The target was a putative pre-16S rRNA nuclease from the Parcubacteria group, possibly a single domain of it: MKEYLGVDWGEKRIGLAVGNDEIKIATPFKTVANLEELLAVIEAEAIESLVIGDPRKMSGAAANNPLWLDFMARLQKKSACSVILLDERLSSLAADALPGTKKTKASRDEIAATLILQSYFDQVI

The starting binder was an antibody Fv, numbered sequentially along each chain: VH: QVQLVQSGAEVKKPGASVKVSCKASGYTFTDFIISWVRQAPGQGLEWMGWIFSYDGRTSYNQKLQGRVTMTTDTSTSTAYMELRSLRSDDTAVYYCARFSDEGPTYFGYWGQGTLVTVSS VL: DIVMTQSPDSLAVSLGERATINCKSSQSLSLRSLRRNFLTWYQQKPGQPPKLLIYWASTRESGVPDRFSGSGSGTDFTLTISSLQAEDVAVYYCQSSLSLIATFGQGTKLEIK

Predicted starting complex, target first:
């Protein structure tokens, strides 16, 4: 049984979902603020693979975000987890500009992460 | 305060379509999924599907795949559920629902329900 | 696919007595990482939409009287009403809240004996 984390990256918040390759059900988990908190979750939950929404496949503007590029470079350097990039229809980058409370924005991020992870599970047999 | 207000009752003939609306207020519409749940007279709750207002993504109950379409209009904060090729066993109360603020997988808020009657 | 099975289908309980409703899922609703049971209870009175009672198997929603309690873990869950009131006559549903797809039990009708 391999443990997976779905990741919806944003500049201010990172939405997370969890699942495993036996059940293949993605579950909303939590929102963290930065890479350091993400790395702590990876260790605490013994995560083996990350499924991350790739904003570059959805939008040219998102593809050039230096914060996204820095996040990915540092993640790949600091983590031994397998990283799988999936096409994401929309990124949290655009959503950060929308009105909403901190709590409601966290729910949206966790939903987005769940959809990312569930899309991956739906592709594998 | 969060409110979900649905369109009024409808009577349809077999083979027709119905489109039920669900107007949301009191929260940021694009932050949440709207789910649709129906209940035939004297029967239990049946999940029909959801739509994510943020990007329009949907997931449908396989029993209804091909007959149901869910959409949103973000300018009016309104979700829609359309059920096509109606049959008499589609007679039910149709609810929209939104997940609770505390967790994104259980329903804290429900619309008042829309009775759809399908009869010849 | 998760299947949720409630028992009994209906029950009659005298005012002031304990009512017990069981719910069983076809797979565990506990996740190692989350340390919670993703089981939700709803109450539905005639002519009304369902009302959230209990989430995460045992947490009461705000405004729900403390005579309602939930227990259980994994695949087996229980809703208990410790002292039945007249206003508790309703149909009760359990729901798997493990994913964004909602799966409901068939419902349990509770009546006054």
């Amino acid at each position: 049984m391999k443990e997976y984390l779905g990741v919806d990256w944003g500049e201010k918040r990172i939405g997370l979902a969890v699942g495993n390759d036996e059940i293949k059900i993605a579950t909303p988990f939590k929102t963290v603020a930065n890479l350091e908190e993400l790395l702590a979750v990876i260790e605490a939950e013994a995560i083996e693979s990350l499924v991350i929404g790739d904003p570059r496949k959805m939008s040219g503007a998102a593809a050039n975000n230096p914060l996204w590029l820095d996040f990915m470079a540092r993640l790949q350097k600091k983590s031994a987890c397998s990283v799988i990039l999936l096409d994401e229809r929309l990124s949290s980058l655009a959503a950060d500009a929308l009105p909403g409370t901190k709590k409601t924005k966290a729910s949206r991020d966790e939903i987005a992460a769940t959809l990312i992870l569930q899309s991956y599970f739906d592709q594998v047999i | 305060q969060v409110q979900l207000v649905q369109s009024g009752a409808e009577v349809k003939k077999p083979g027709a379509s119905v489109k039920v609306s669900c107007k949301a207020s009191g929260y940021t519409f694009t932050d949440f999924i709207i789910s649709w749940v129906r209940q035939a007279p004297g029967q239990g709750l049946e999940w029909m599907g959801w739509i994510f207002s943020y990007d329009g993504r949907t997931s449908y109950n396989q029993k209804l795949q091909g007959r149901v379409t869910m959409t949103t209009d973000t300018s009016t904060s309104t979700a829609y559920m359309e059920l096509r090729s109606l049959r008499s066993d589609d007679t039910a109360v149709y609810y929209c629902a939104r997940f609770s603020d505390e967790g994104p997988t259980y329903f804290g808020y429900w619309g008042q329900g829309t009775l759809v009657t399908v009869s010849s | 696919d998760i299947v949720m099975t409630q028992s009994p289908d209906s029950l009659a309980v005298s005012l002031g007595e304990r009512a017990t409703i069981n719910c069983k899922s076809s797979q565990s609703l506990s996740l190692r990482s989350l340390r919670r049971n993703f089981l939700t209870w709803y109450q539905q009175k005639p002519g009304q939409p369902p009302k959230l009672l209990i989430y995460w198997a045992s947490t009461r929603e705000s405004g729900v009287p403390d005579r309602f309690s939930g227990s259980g873990s994994g695949t087996d869950f229980t809703l208990t009403i410790s002292s039945l009131q007249a206003e508790d006559v309703a149909v009760y549903y359990c729901q798997s809240s493990l994913s964004l797809i909602a799966t409901f039990g068939q419902g349990t009708k509770l009546e006054i004996k």

The heavy chain lay mainly against the target's helical residues between K103 and L115. The light chain covered loop residue I25, strand residues E3, V18, T27 and F29, and nearby E45. Below, binder residues carry a chain name, and the partners they touch belong to the target. All structures and binding outcomes were computed, and none was tested experimentally.

Round 1 changed heavy-chain E to P at position 102 and P to L at 104, and light-chain R to S at 32. The glutamate had formed a salt bridge with K103, the proline had touched P28, and the arginine had paired with E3. When these mutations entered the starting design, predicted binding declined sharply. No reliable pose emerged, leaving the cause uncertain, and the starting sequence remained the working design.

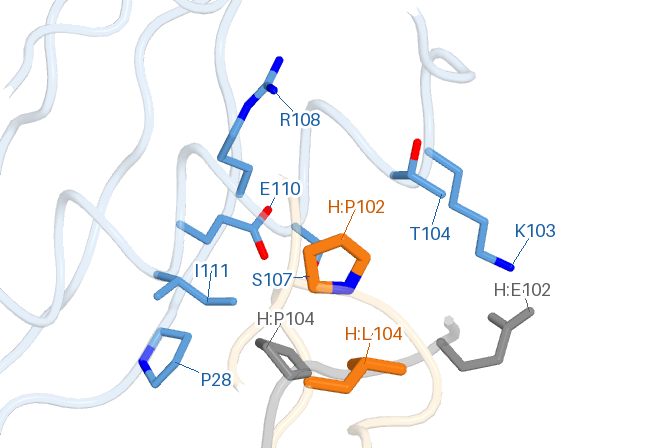
Heavy-chain E to P at 102 and P to L at 104, overlaid on the earlier pose near P28 and K103, with old side chains gray, new ones orange and target residues blue. In every panel, a dashed line is a polar contact in that particular model; only those that persist from model to model count as bonds in the text.

Round 2 changed light-chain L to M at position 98 and S to G at 99. The leucine had rested on I25 and hydrogen-bonded through its backbone to T27, while the serine had grazed I25 and A26. This variant was predicted to bind more strongly and became the working design. Methionine kept the I25 contact, and the T27 bond passed to glycine, whose flexibility may have helped the loop settle.

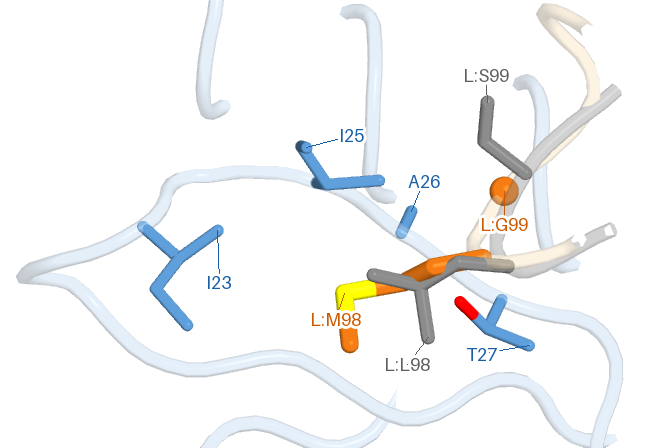
Light-chain L to M at 98 and S to G at 99, beside I25, A26 and T27.

Round 3 changed heavy-chain D to E at position 31 and Y to R at 54. The aspartate had hydrogen-bonded to T104 and formed a salt bridge with R108; the tyrosine had bonded to the S91 backbone and lain against A95 and R108. Predicted affinity came out far behind the working design. Glutamate merely touched R108, and arginine hardly reached the target. The longer acid may have fitted poorly, and positive charge near R108 may have hurt.

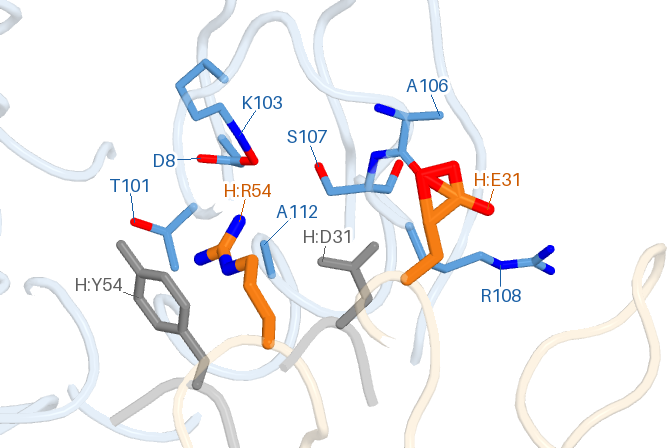
Heavy-chain D to E at 31 and Y to R at 54, near D8, R108 and A112.

Round 4 revisited those contacts with heavy-chain D to P at position 31 and Y to R at 54, adding light-chain R to W at 35, where arginine had paired with E45. With these mutations, modelled binding fell steeply. Proline touched R108, the new arginine bonded to the L90 backbone, and tryptophan found no stable partner. Losing the salt bridges plausibly contributed.

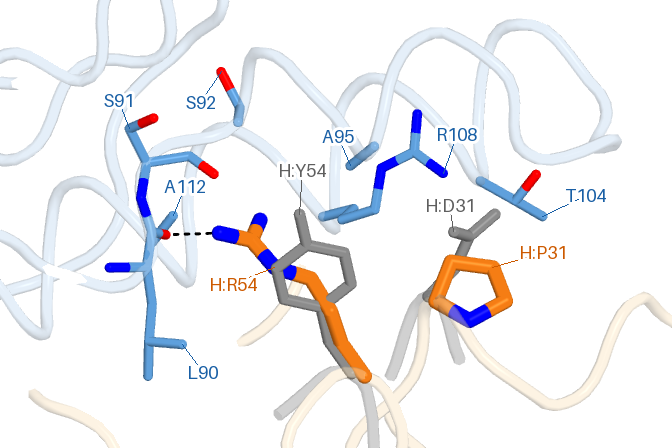
Heavy-chain Y to R at 54 and D to P at 31, near L90, T104 and R108.

Round 5 changed heavy-chain Y to D at position 54 and E to N at 102, and light-chain R to S at 32. The old residues had, respectively, contacted S91, A95 and R108, brushed K103, and paired with E3. The variant was expected to bind much less strongly. Asparagine and serine made little contact, and the pose shifted. The new aspartate paired with R108 while heavy-chain D31 lost that partner, suggesting that the acids competed.

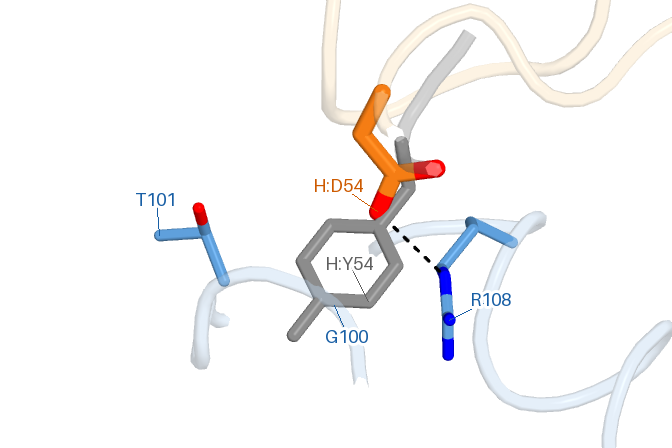
Heavy-chain Y to D at 54 near G100, T101 and R108, with the old binder overlaid on the new pose.

Round 6 changed heavy-chain P to L at position 104, and light-chain R to S at 32 and F to Y at 38. These sites had contacted P28, E3 and T27, respectively. Computed affinity came out ahead, making this the working design. Leucine reached S107 and E110 as well as P28, serine hydrogen-bonded to E3, and tyrosine stayed on T27. Fuller packing by leucine was a plausible but unisolated contribution. The overlap with round 1 cast suspicion on that round's heavy-chain proline at 102.

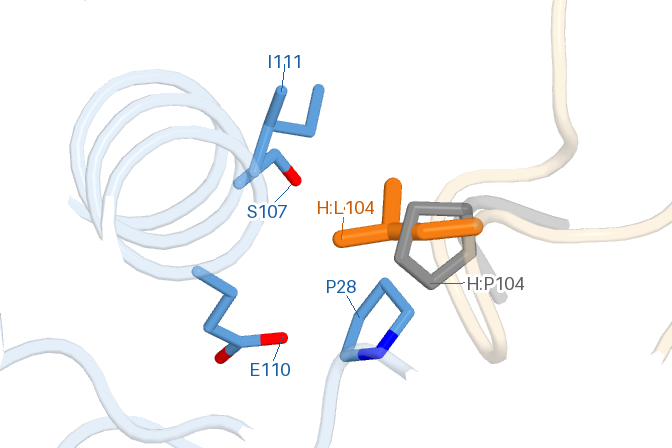
Heavy-chain P to L at 104, among P28, S107, E110 and I111.

Round 7 changed heavy-chain T to R at position 28, and light-chain L to I at 34 and G to K at 99. Threonine had touched G100, leucine had covered V18 and F29, and glycine had bonded to T27. On their introduction, predicted binding dropped sharply. Arginine spread along target residues A97 to G100, isoleucine traded V18 for E45, and lysine gained I25, A26 and Q118 but lost the T27 bond. The arginine also approached R108, so repulsion may have offset the added contacts.

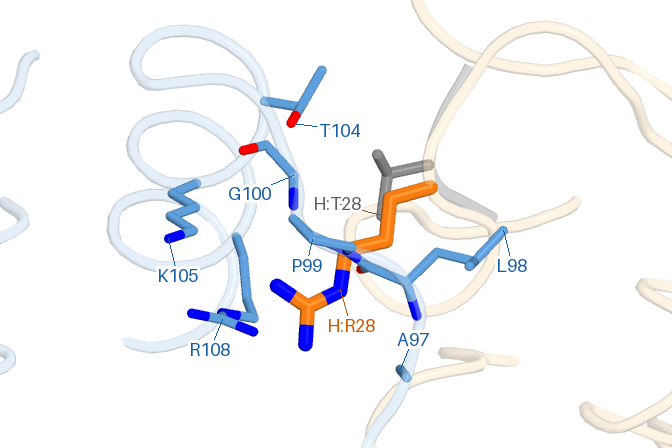
Heavy-chain T to R at 28, beside target residues A97 to G100 and R108.

Round 8 changed heavy-chain D to G at position 31 and F to Y at 32, and light-chain R to K at 35. Aspartate had bonded to T104, K105 and R108, phenylalanine had lain on T104 and S107, and arginine now lacked a stable partner. The variant was predicted to bind about as strongly and was not kept. Tyrosine preserved the ring's contacts, lysine stayed free, and glycine's backbone bonded to S107. The R108 salt bridge was apparently dispensable in this combination.

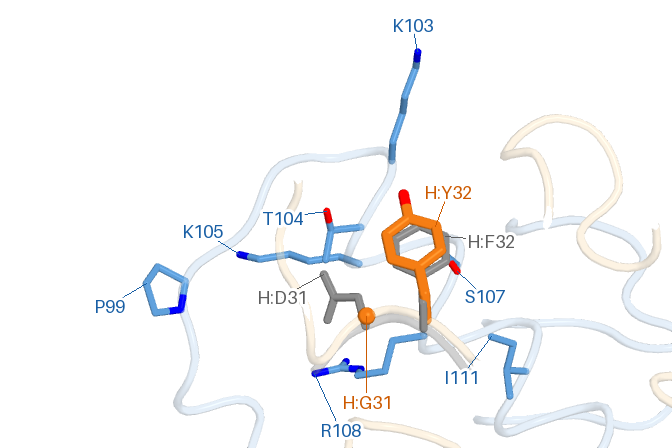
Heavy-chain D to G at 31 and F to Y at 32, near T104, S107 and R108.

Round 9 changed heavy-chain Y to T at position 54 and light-chain S to N at 33. Tyrosine had contacted S91, A95, L98 and R108, and serine had touched E45. Modelled affinity came out about even, so the working design stood. Threonine retained only R108, and asparagine skimmed A44 and E45. Set beside the charged replacements, this suggested that neutrality mattered more than the ring at heavy-chain 54.

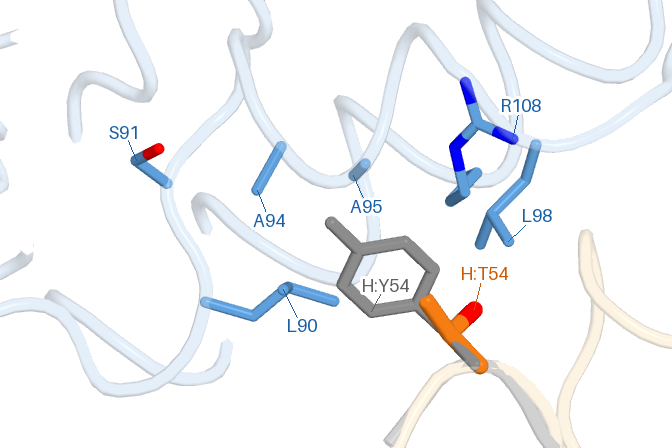
Heavy-chain Y to T at 54, near S91, A95, L98 and R108.

Round 10 changed light-chain L to F at position 31 and G to T at 99. Leucine had lightly touched V18, N20 and T27, and glycine had bonded to T27. With this pair, predicted binding declined. Phenylalanine settled on T27 and threonine on I25, while light-chain M98 took over the T27 bond and lost I25. A branched side chain may have disturbed that loop.

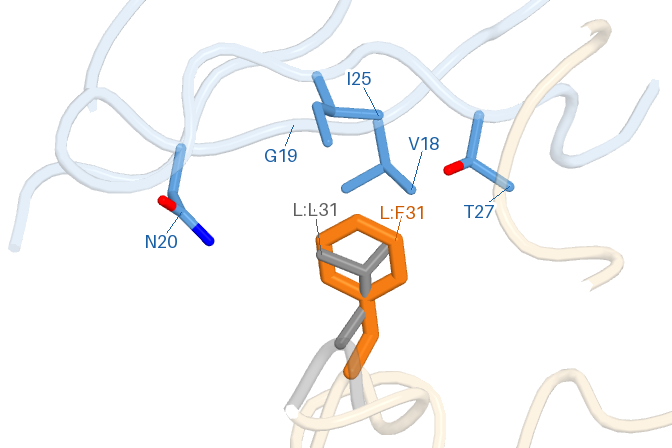
Light-chain L to F at 31, near V18, N20 and T27.

Round 11 changed heavy-chain F to V at position 52 and light-chain S to L at 30. The ring had lain across R108, I111 and L115, whereas serine had only brushed I23. The variant was expected to bind less strongly. Valine scarcely reached L115, and leucine found no lasting contact. Valine was probably too small to cover this largely hydrophobic helix face.

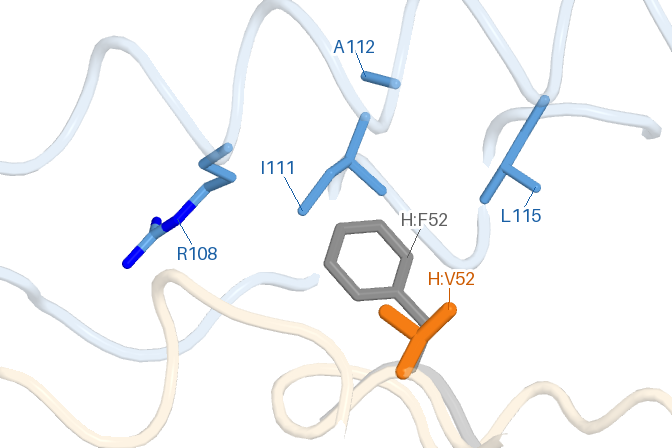
Heavy-chain F to V at 52, facing R108, I111 and L115.

Round 12 changed light-chain S to G at position 33 and L to F at 100. Serine had touched E45, and leucine had nestled against P28, T114 and L115. Computed affinity came out roughly level, and neither mutation was retained. Glycine grazed E45, and phenylalanine added I111 to leucine's partners. Heavy-chain F52 lost R108, however, perhaps cancelling any gain.

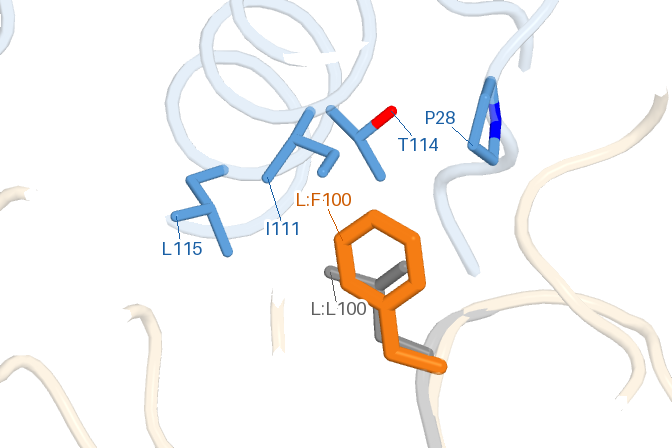
Light-chain L to F at 100, among P28, I111, T114 and L115.

Round 13 changed light-chain Y to F at position 38 and M to S at 98, which had rested on T27 and I25, respectively. Once these were introduced, predicted binding fell markedly. Both replacements kept their partners, so local contacts did not explain the drop, although the heavy chain lost contacts with S91, G100 and T104.

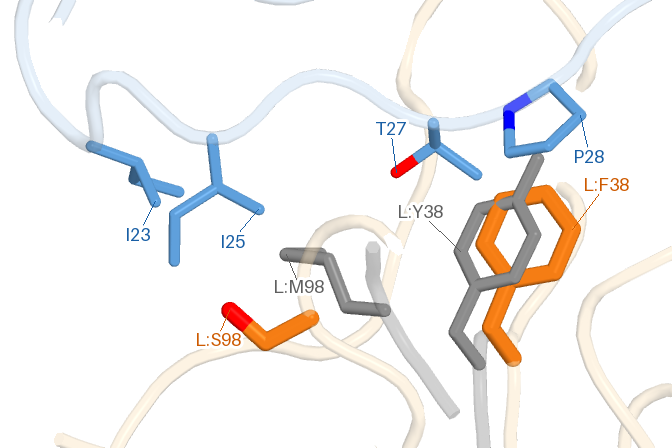
Light-chain M to S at 98 and Y to F at 38, near I25 and T27.

Round 14 changed heavy-chain L to N at position 104, and light-chain S to T at 33 and Y to D at 38. Leucine had spanned P28, S107 and E110, serine had touched E45, and tyrosine T27. The variant was predicted to bind far less strongly. Threonine added V18, but asparagine lost steady contact and aspartate hardly reached T27. The small polar replacements probably left gaps.

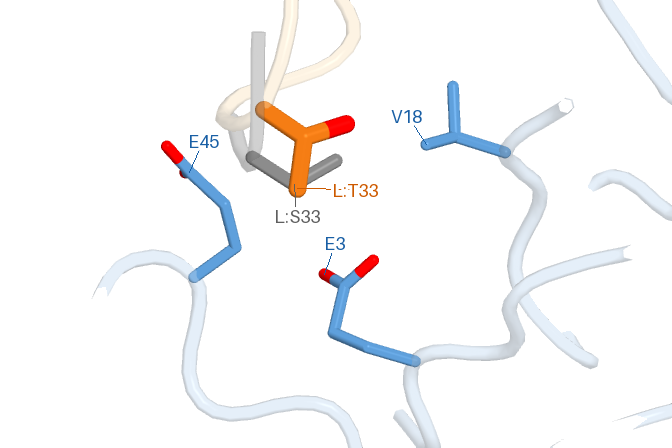
Light-chain S to T at 33, near E3, V18 and E45.

Round 15 changed heavy-chain D to E at position 31 and light-chain G to F at 99. Aspartate had bonded to T104, K105 and R108, and glycine to T27. Modelled affinity came out far behind. No trustworthy pose was found, though both mutations added bulk where earlier enlargements had accompanied losses.

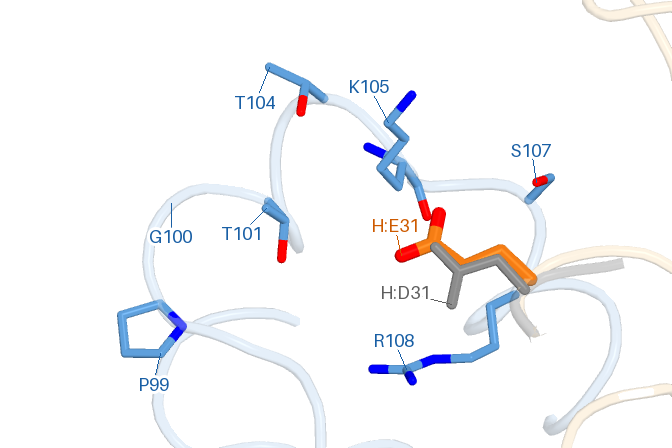
Heavy-chain D to E at 31, near T104, K105 and R108.

Round 16 changed light-chain S to V at position 28 and L to F at 34. Serine had skimmed I23, and leucine had covered V18 and F29. With these in place, predicted binding held about steady, and the working design stayed. Valine still only grazed I23 and phenylalanine had no consistent partner, suggesting that this edge contributed little.

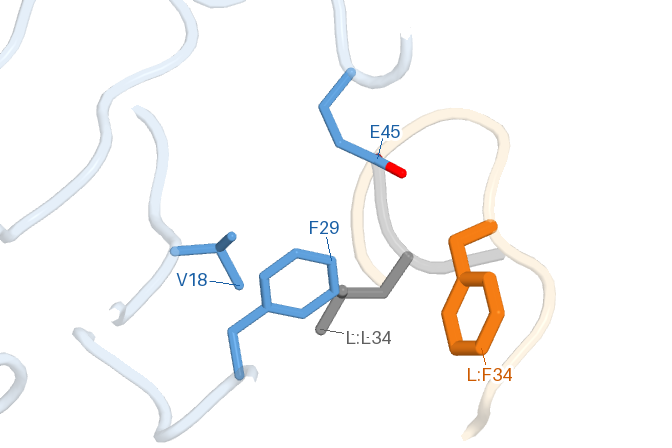
Light-chain L to F at 34, near V18, F29 and E45.

Round 17 changed heavy-chain L to I at position 104, and light-chain R to Q at 35 and Y to L at 38. Leucine had contacted P28, S107 and E110, arginine had no steady partner, and tyrosine had touched T27. The variant was expected to bind much more weakly. The replacements had the same partners, leaving the loss largely unexplained, though heavy-chain hydrogen bonds to S91 and K105 disappeared.

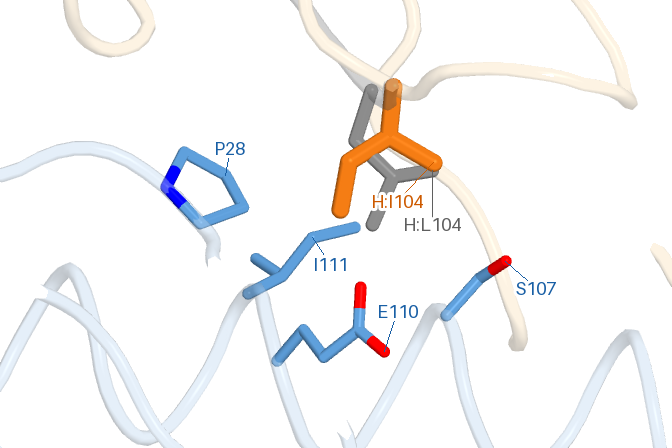
Heavy-chain L to I at 104, among P28, S107, E110 and I111.

The best design was therefore that of round 6, with a confidently modelled interface and predicted binding far better than the start. It carried heavy-chain P to L at 104, and light-chain R to S at 32, F to Y at 38, L to M at 98 and S to G at 99: VH: QVQLVQSGAEVKKPGASVKVSCKASGYTFTDFIISWVRQAPGQGLEWMGWIFSYDGRTSYNQKLQGRVTMTTDTSTSTAYMELRSLRSDDTAVYYCARFSDEGLTYFGYWGQGTLVTVSS VL: DIVMTQSPDSLAVSLGERATINCKSSQSLSLSSLRRNYLTWYQQKPGQPPKLLIYWASTRESGVPDRFSGSGSGTDFTLTISSLQAEDVAVYYCQSSMGLIATFGQGTKLEIK

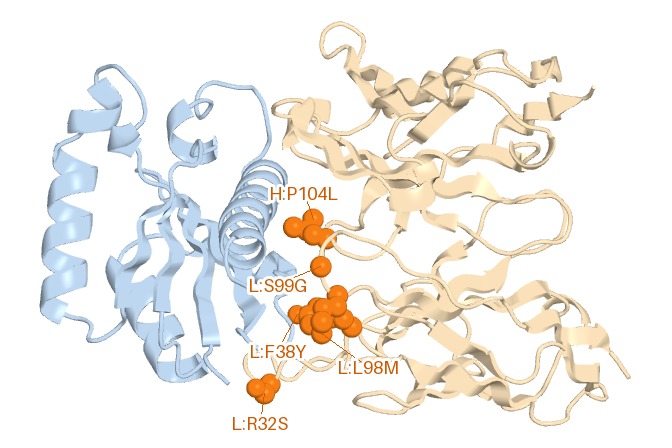
The final complex, with the target pale blue, the binder pale orange and the changed side chains as orange spheres.

Overall, the predictions favored hydrophobic cover for the target's helix and neighboring P28: an aromatic ring at heavy-chain 52, leucine at heavy-chain 104, and leucine or phenylalanine at light-chain 100. Around I25 and T27, they favored light-chain Y38, M98 and G99. Near R108, they preferred aspartate or glycine at heavy-chain 31 and a neutral residue at 54. Since mutations always came in groups, each preference remained an inference. The features to avoid were added positive charge near R108, an acid at heavy-chain 54, glutamate or proline at heavy-chain 31, bulk at light-chain 99, and small polar residues in place of the central packing side chains.